The starting design is a nanobody directed at a PepSY domain-containing protein from the Rhizobium/Agrobacterium group, and it rests mainly against one of the target's strands. All structures and binding effects described here come from computation, not from laboratory measurement.

Target sequence: MVRPQVLDGVKSGRYRSLREVLANVNMPEGSRLIDVDLRHMTGGDFYLLTIKDVSGRFRTLKVDARTGKPP

Starting nanobody: QVQLQESGGGLVQAGGSLKLSCTASGLTYDLLIMGWFRQIARKKREFVASIILVNDSTNYLDSVKGRFIISRDDAKNTLYLQMNSLKPEDTAVYYCAAKKLRYRGSPIYEFDYWGQGTQVTVSS

Co-folded model of the target and the binder:
């Protein structure tokens, strides 16, 4: 069971796919992706990537869902 | 809309191995994360392992790293937890859980769907 991370906005082309976003995001070395949310916020719609860094601390990376770039 | 059913629990001696399975059915096409939690008697349910379905990124509870391996078989819609080098303190009810991508966000490890649980008992 592989679920593509496809929302209506991704299928319609309004949002960059999660796979594309993850391929281009600058993850700190050794960090691991733990969670992803898509949120409407001031300034647009964003993927919120929760990562766990090498020290075990959680951090959130914010990527504009329409552009695939950091805000 | 998603049903999860665990199997594979049982009684095993310390040092032994056990493999849990979780079959997902229903509307599974938008699942983002699957994982395993456990509840030790008289304690809060705790995270054990998870896998991000888009890229297979895994995360483990520190005390099970190197002993437990999460994996999946997409053809069977099944998630697995291989548990090796089992210790009595691993005795718990193990739950399969799944999360969908949410538009508004959610707290980390807040999962949408849960199985009924399967008992794992590790004797000394």

Residues are numbered sequentially along each chain, without an antibody numbering scheme. In the binder's CDR3, Arg102 and Arg104 form backbone hydrogen bonds with target Leu38, Lys99 forms salt bridges with target Asp35 and Asp37, and Leu101 and Ile108 make nonpolar contacts. CDR1 lies against target Asp35 and Val36, while CDR2 covers target Leu33 and Ile34 and reaches the helix bearing Leu18 and Arg19. Each variant is built on the best design so far and compared with it. Changes always refer to the binder.

The first change, R104G, removes a CDR3 side chain from a residue that holds target Leu38 through its backbone. R104G is expected to improve binding. Gly104 keeps the hydrogen bond, so the contacts do not explain the gain, although glycine may let the loop bend more comfortably against the strand. The change is carried forward.

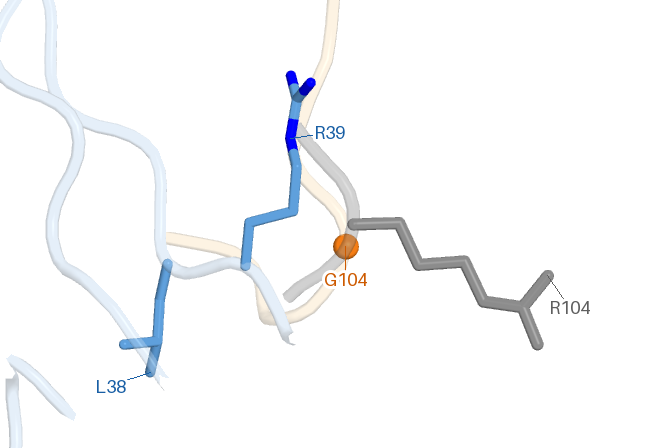
R104G beside target Leu38 and Arg39, with the old side chain in gray, the new one in orange and target residues in blue. In every panel, a dashed line is a polar contact in that particular model; the discussion ignores those that don't recur across predictions.

S57F+L101N alters CDR2 Ser57, which hydrogen-bonds to the backbone of target Leu33, and CDR3 Leu101, which lies against target Val6, Val36 and Asp37. This variant is predicted to associate far less readily than the best design so far. No reliable bound arrangement emerges. Phenylalanine lacks serine's hydroxyl and asparagine is poorly suited to a valine patch, so either change could be responsible.

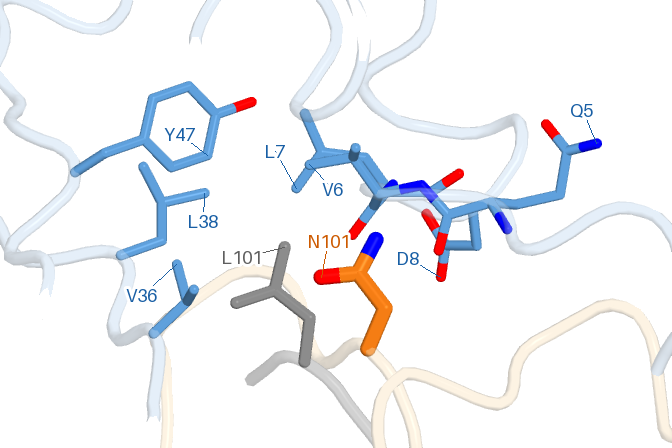
L101N laid onto the earlier design's pose, near target Val6, Leu7, Val36 and Leu38.

Y29S+G105P replaces CDR1 Tyr29, which has no persistent target contact, and CDR3 Gly105, which grazes target Asp37 and Leu38. With these changes, the computed affinity rises. Ser29 brushes target Leu7, Pro105 rests on target Arg39, and binder Lys99 and Ser106 regain bonds to target Asp37, although some other contacts lapse. Proline may stiffen the loop usefully, but neither change is tested alone. Both are retained.

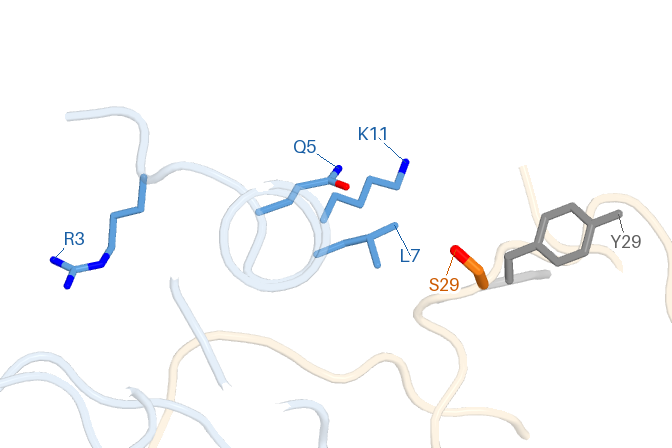
Y29S near target Arg3, Gln5, Leu7 and Lys11.

G104Q+S106H changes the glycine bonded to target Leu38 and a CDR3 serine that bonds to target Asp37 through both backbone and side chain. The modelled variant binds the target less well. Gln104 only skims Asp37, His106 makes no lasting contact, and the hydrogen bonds at both positions disappear. The larger residues may push the loop off the strand.

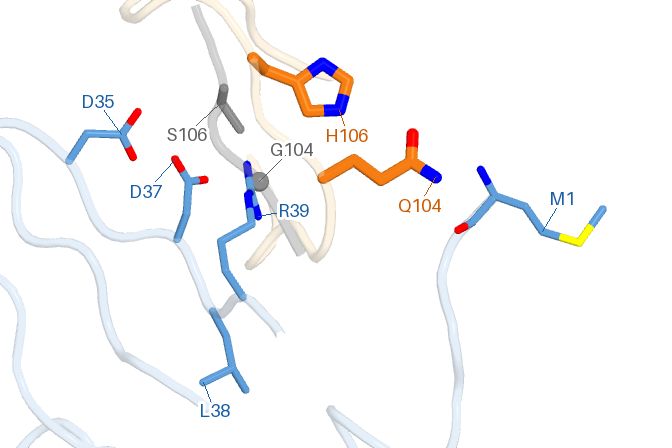
G104Q+S106H near target Asp35, Asp37, Leu38 and Arg39.

I108P replaces the CDR3 isoleucine that sits against target Thr50 and Phe58. Predicted binding after this change is reduced. Pro108 has no stable contact with the target, probably because its compact ring cannot reach the surface that isoleucine covers.

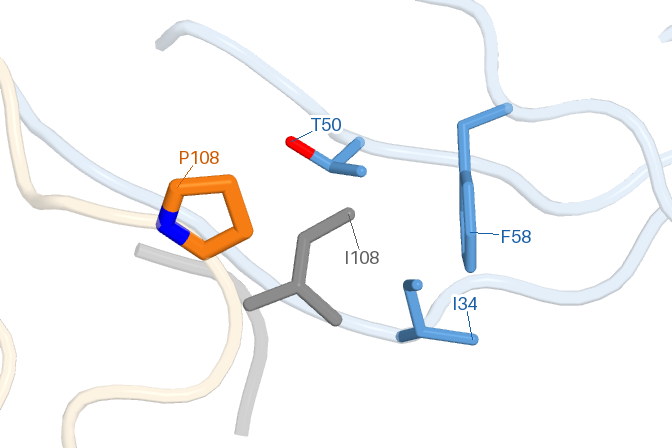
I108P near target Ile34, Thr50 and Phe58.

I108E puts a negative charge at the same contact with target Thr50 and Phe58. It is expected to weaken binding greatly. Glu108 leaves that patch and lies loosely by target Asp35, while binder Lys99 and Ser106 each lose a bond to target Asp37. A carboxylate is probably a poor match for both the nonpolar patch and the nearby acids.

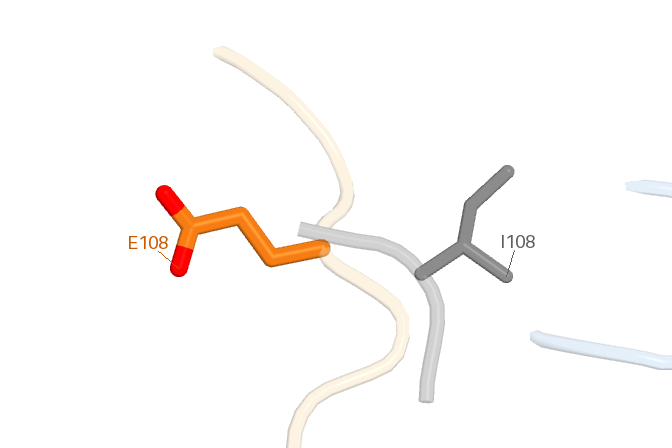
I108E with the old binder laid onto the new pose, where no target residue is close enough to be drawn.

N55W enlarges a CDR2 residue that only brushes Leu22 on the target helix. The variant is predicted to associate less readily. Trp55 does settle against target Leu22 and Ala23, but binder Lys99 loses its close packing with target Asp35. Added contact at the edge may come at the cost of fit in the center.

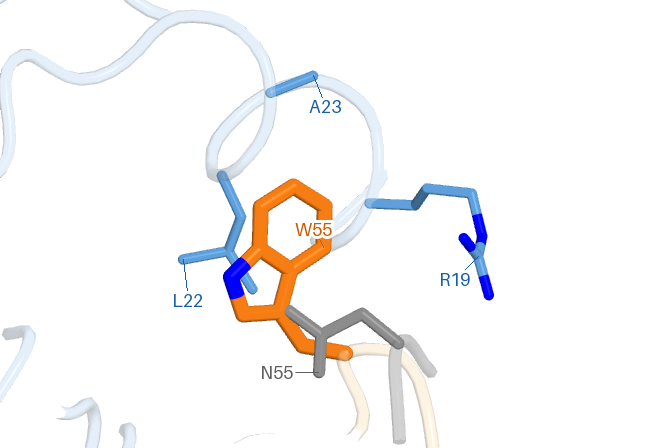
N55W beside target Arg19, Leu22 and Ala23.

V54L+G104S changes CDR2 Val54, which contacts target Leu18 and Arg19 and forms a backbone hydrogen bond to the latter, along with the glycine paired with target Leu38. The computed affinity falls sharply. Leu54 extends to target Leu7 and Leu22 but loses the bond to Arg19, whereas Ser104 keeps the bond to Leu38. This variant alone cannot divide the loss between them.

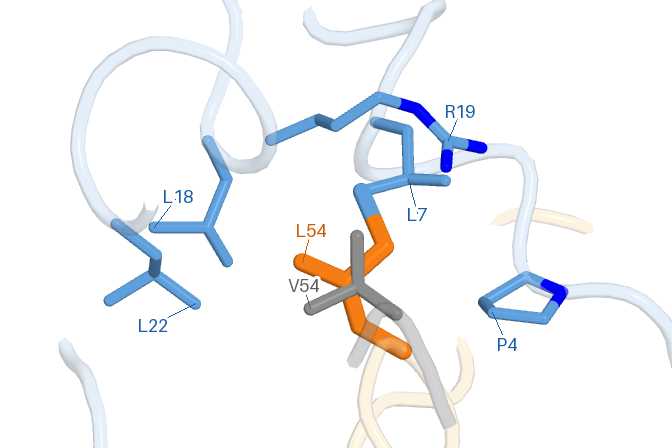
V54L among target Pro4, Leu7, Leu18, Arg19 and Leu22.

R102N replaces the other CDR3 residue whose backbone bonds to target Leu38. The modelled variant binds about as well as the best design so far and is not adopted. Asn102 preserves the bond, which suggests that the main chain matters more here than arginine's length or charge.

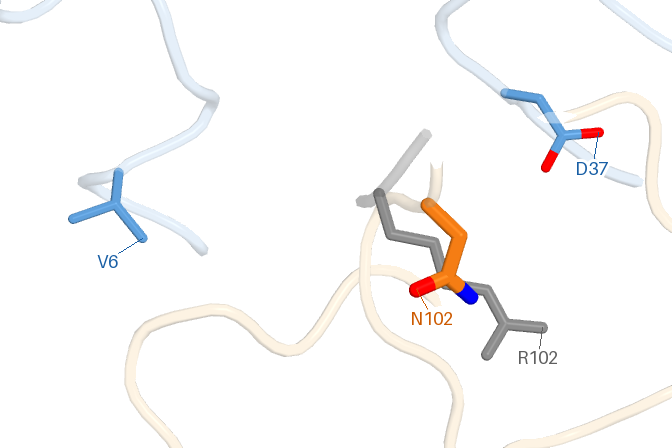
R102N near target Val6 and Asp37.

Y109R exchanges a CDR3 tyrosine in light contact with target Ile34 and Phe58. Predicted binding is reduced. Arg109 merely approaches target Asp35, and binder Lys99 loses its salt bridge to target Asp37. A second positive charge may disturb the existing pairing without forming one of its own.

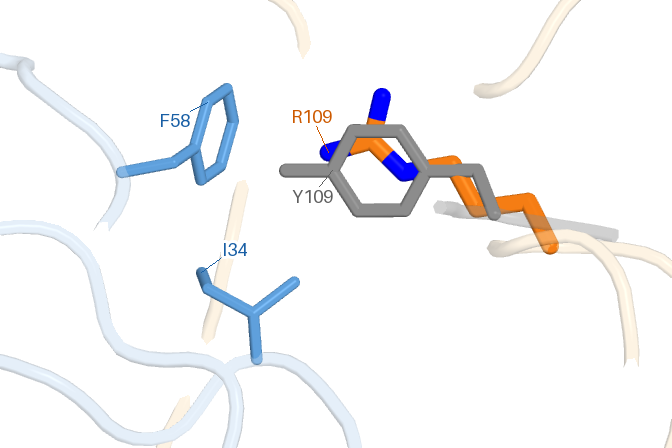
Y109R near target Ile34 and Phe58.

Y103H alters CDR3 Tyr103, which lies against target Val6, Leu38 and His40 and hydrogen-bonds to target Tyr15 and His40. It is expected to weaken binding considerably. His103 retains only the interactions with His40, and binder Ser106 loses its backbone bond to target Asp37. The polar ring may suit the Val6 and Leu38 surface poorly, though the size of the loss is not explained.

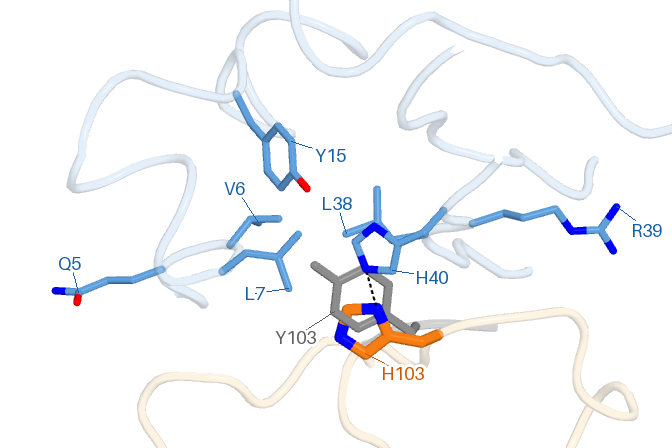
Y103H among target Val6, Tyr15, Leu38 and His40.

G104S is next made by itself, at the backbone contact with target Leu38. This variant is predicted to associate less readily. The bond survives and CDR1 even gains backbone bonds to target Gln5 and Val6, so the contacts give no clear cause. Glycine's conformational freedom again seems a plausible advantage. Because V54L+G104S fares worse still, V54L probably adds a penalty in that pair.

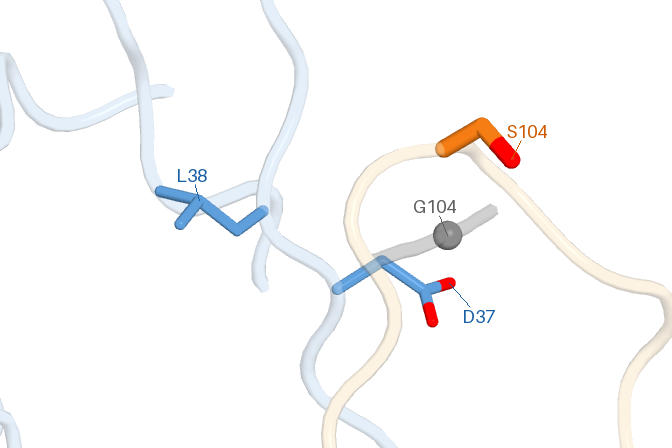
G104S beside target Asp37 and Leu38.

Y103E places an acid where tyrosine meets target Val6, Tyr15, Leu38 and His40. The computed affinity stays about where it was, and tyrosine is kept. Glu103 lies along target Gln5, Leu38 and His40 and hydrogen-bonds to His40. Gains in CDR2 may offset the bonds that binder Lys99 and Ser106 lose to target Asp37.

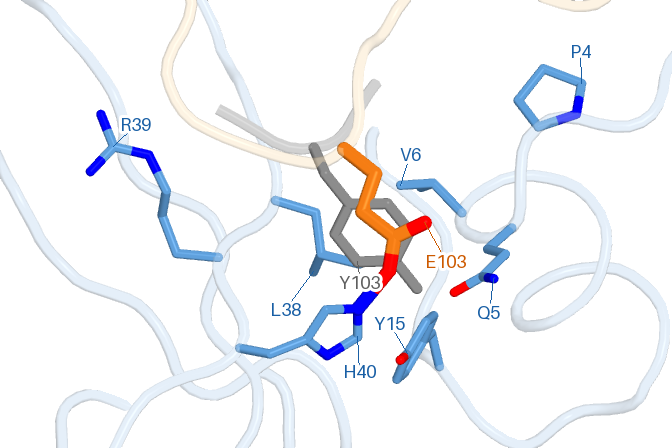
Y103E among target Gln5, Val6, Leu38 and His40.

Y103K tests the opposite charge in place of the same tyrosine contacts. The modelled variant binds less well. Lys103 touches only target Leu38, with no bond to Tyr15 or His40. It appears to give up the ring's interactions without finding a partner for its charge.

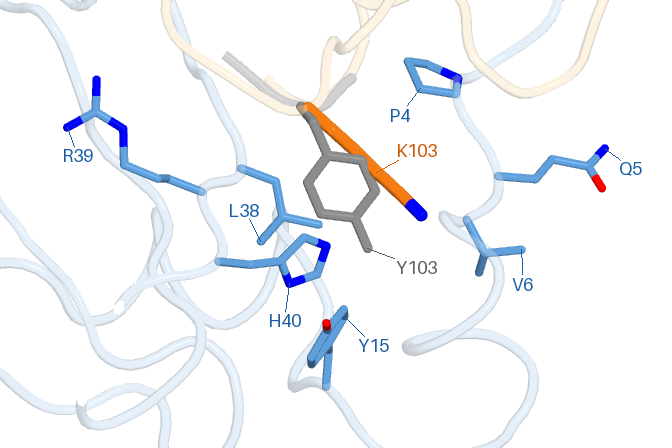
Y103K near target Tyr15, Leu38, Arg39 and His40.

S106A removes the hydroxyl from the serine bonded to target Asp37. Predicted binding is reduced. Ala106 remains loosely beside Asp37 but loses the backbone bond as well as the side-chain one, suggesting that serine helps position this stretch of the loop.

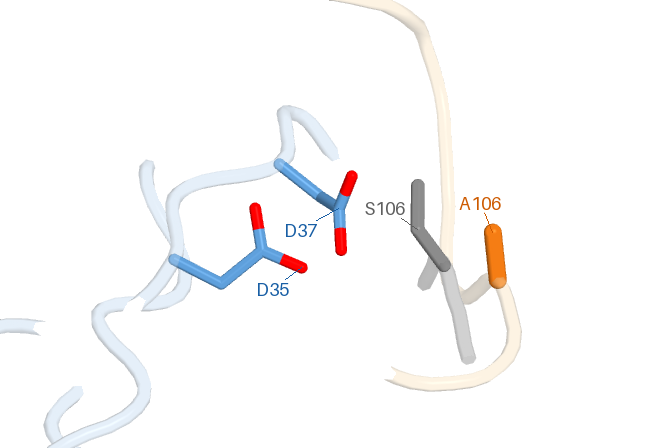
S106A beside target Asp35 and Asp37.

Y103D substitutes a short acid for the tyrosine spanning target Val6, Leu38 and His40. It is expected to weaken binding. Asp103 only grazes target Gln5, Val6 and Leu38, and binder Lys99 loses its salt bridge to target Asp37. Unlike glutamate, aspartate may be too short to satisfy its carboxylate by bonding to His40.

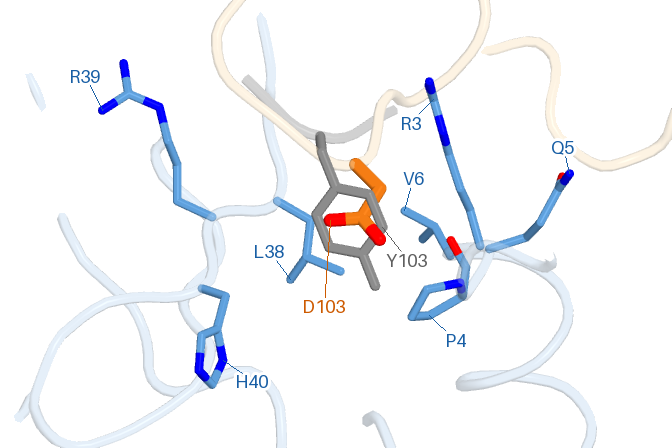
Y103D near target Gln5, Val6, Leu38 and His40.

S106Q offers a longer polar side chain in place of the serine that holds target Asp37. The variant is predicted to associate less readily. Gln106 sits loosely by target Asp35 and Asp37 without hydrogen bonding, and binder Lys99 loses its salt bridge to Asp37. Polarity seems insufficient without serine's small size.

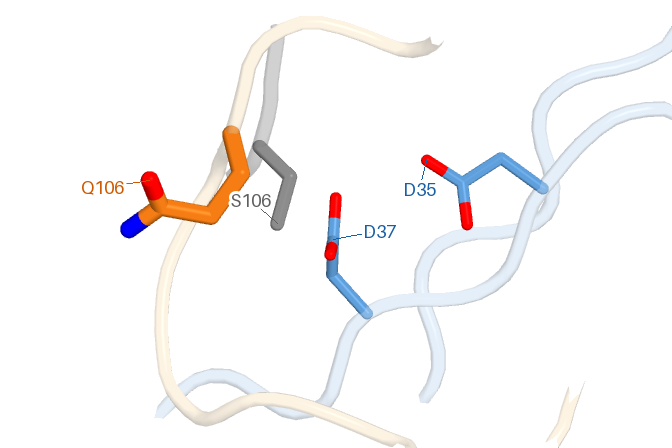
S106Q beside target Asp35 and Asp37.

K99M removes the charge from the CDR3 lysine that pairs with target Asp35 and Asp37. The computed affinity falls steeply, and the binder cannot be placed on the target with confidence. Methionine is similar in shape but cannot form salt bridges, so the charge is probably what anchors this position.

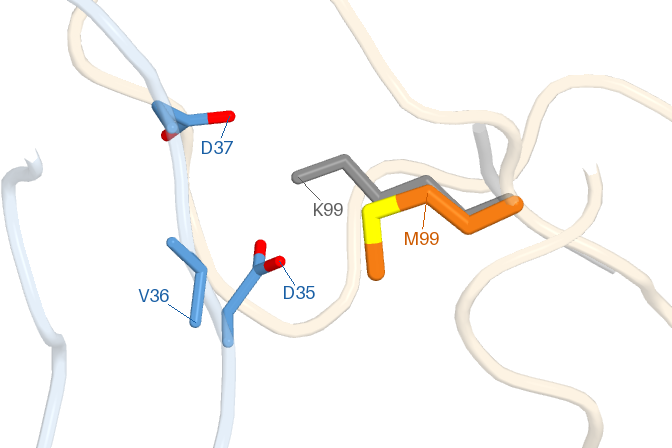
K99M laid onto the earlier design's pose, near target Asp35, Val36 and Asp37.

Y103V puts a small, branched, nonpolar residue where tyrosine contacts target Val6, Tyr15, Leu38 and His40. The modelled variant binds the target better and is retained. Val103 touches target Gln5, Val6, Leu38 and His40 only lightly. In CDR2, Ser57 regains its bond to target Leu33 and Asn59 gains one to target Lys52, while the Lys99 salt bridge and Ser106 side-chain bond to target Asp37 lapse. The local contacts do not explain the gain; valine may favor an extended backbone while placing no unpaired polar group near Val6 and Leu38.

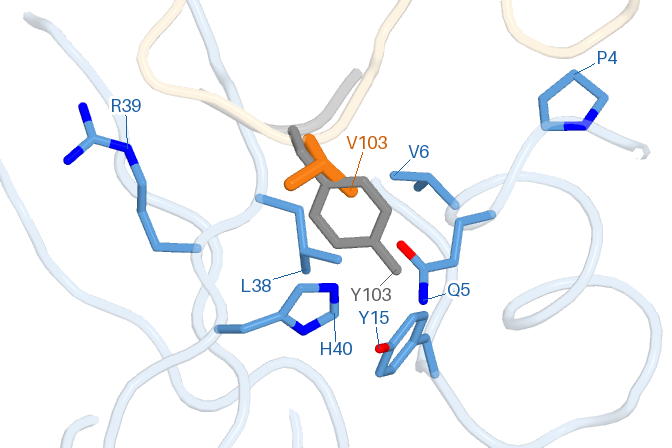
Y103V among target Gln5, Val6, Leu38 and His40.

The best design overall thus carries Y29S+Y103V+R104G+G105P. It is predicted to bind far better than the starting nanobody, and its modelled interface is a confident one.

Final nanobody: QVQLQESGGGLVQAGGSLKLSCTASGLTSDLLIMGWFRQIARKKREFVASIILVNDSTNYLDSVKGRFIISRDDAKNTLYLQMNSLKPEDTAVYYCAAKKLRVGPSPIYEFDYWGQGTQVTVSS

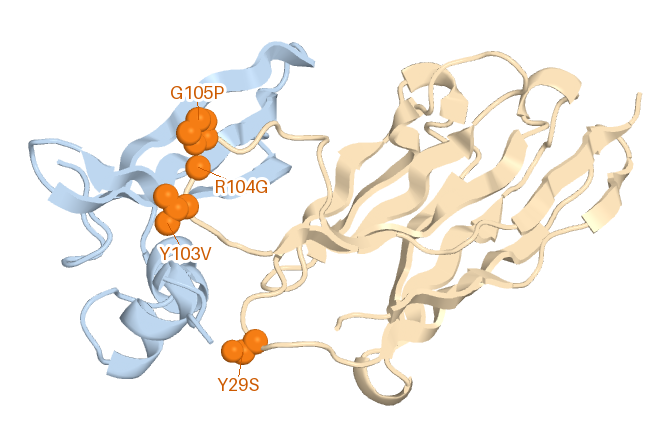
The whole final complex, with the target in pale blue, the binder in pale orange and the side chains that differ from the start as orange spheres.

The predictions favor a binder that follows the target strand from Leu33 to Leu38. They favor a positive charge at binder position 99, facing target Asp35, and a small hydroxyl-bearing residue at 106, beside target Asp37. Binder positions 102 and 104 hold target Leu38 through the backbone, with arginine or asparagine acceptable at the first and glycine preferred at the second. Valine does best at 103, where tyrosine and glutamate outperform histidine, lysine and aspartate. Ser29 and Pro105 are supported only as a pair.

Nonpolar side chains complete the interface, with binder Ile108 on target Thr50 and Phe58 and, on less direct evidence, binder Leu101 on target Val6 and Val36 and binder Val54 on the helix. The predictions argue against removing the charge at 99, placing an acid or proline at 108 or arginine at 109, and adding bulk at 55, 104 or 106, even where a variant gains contacts.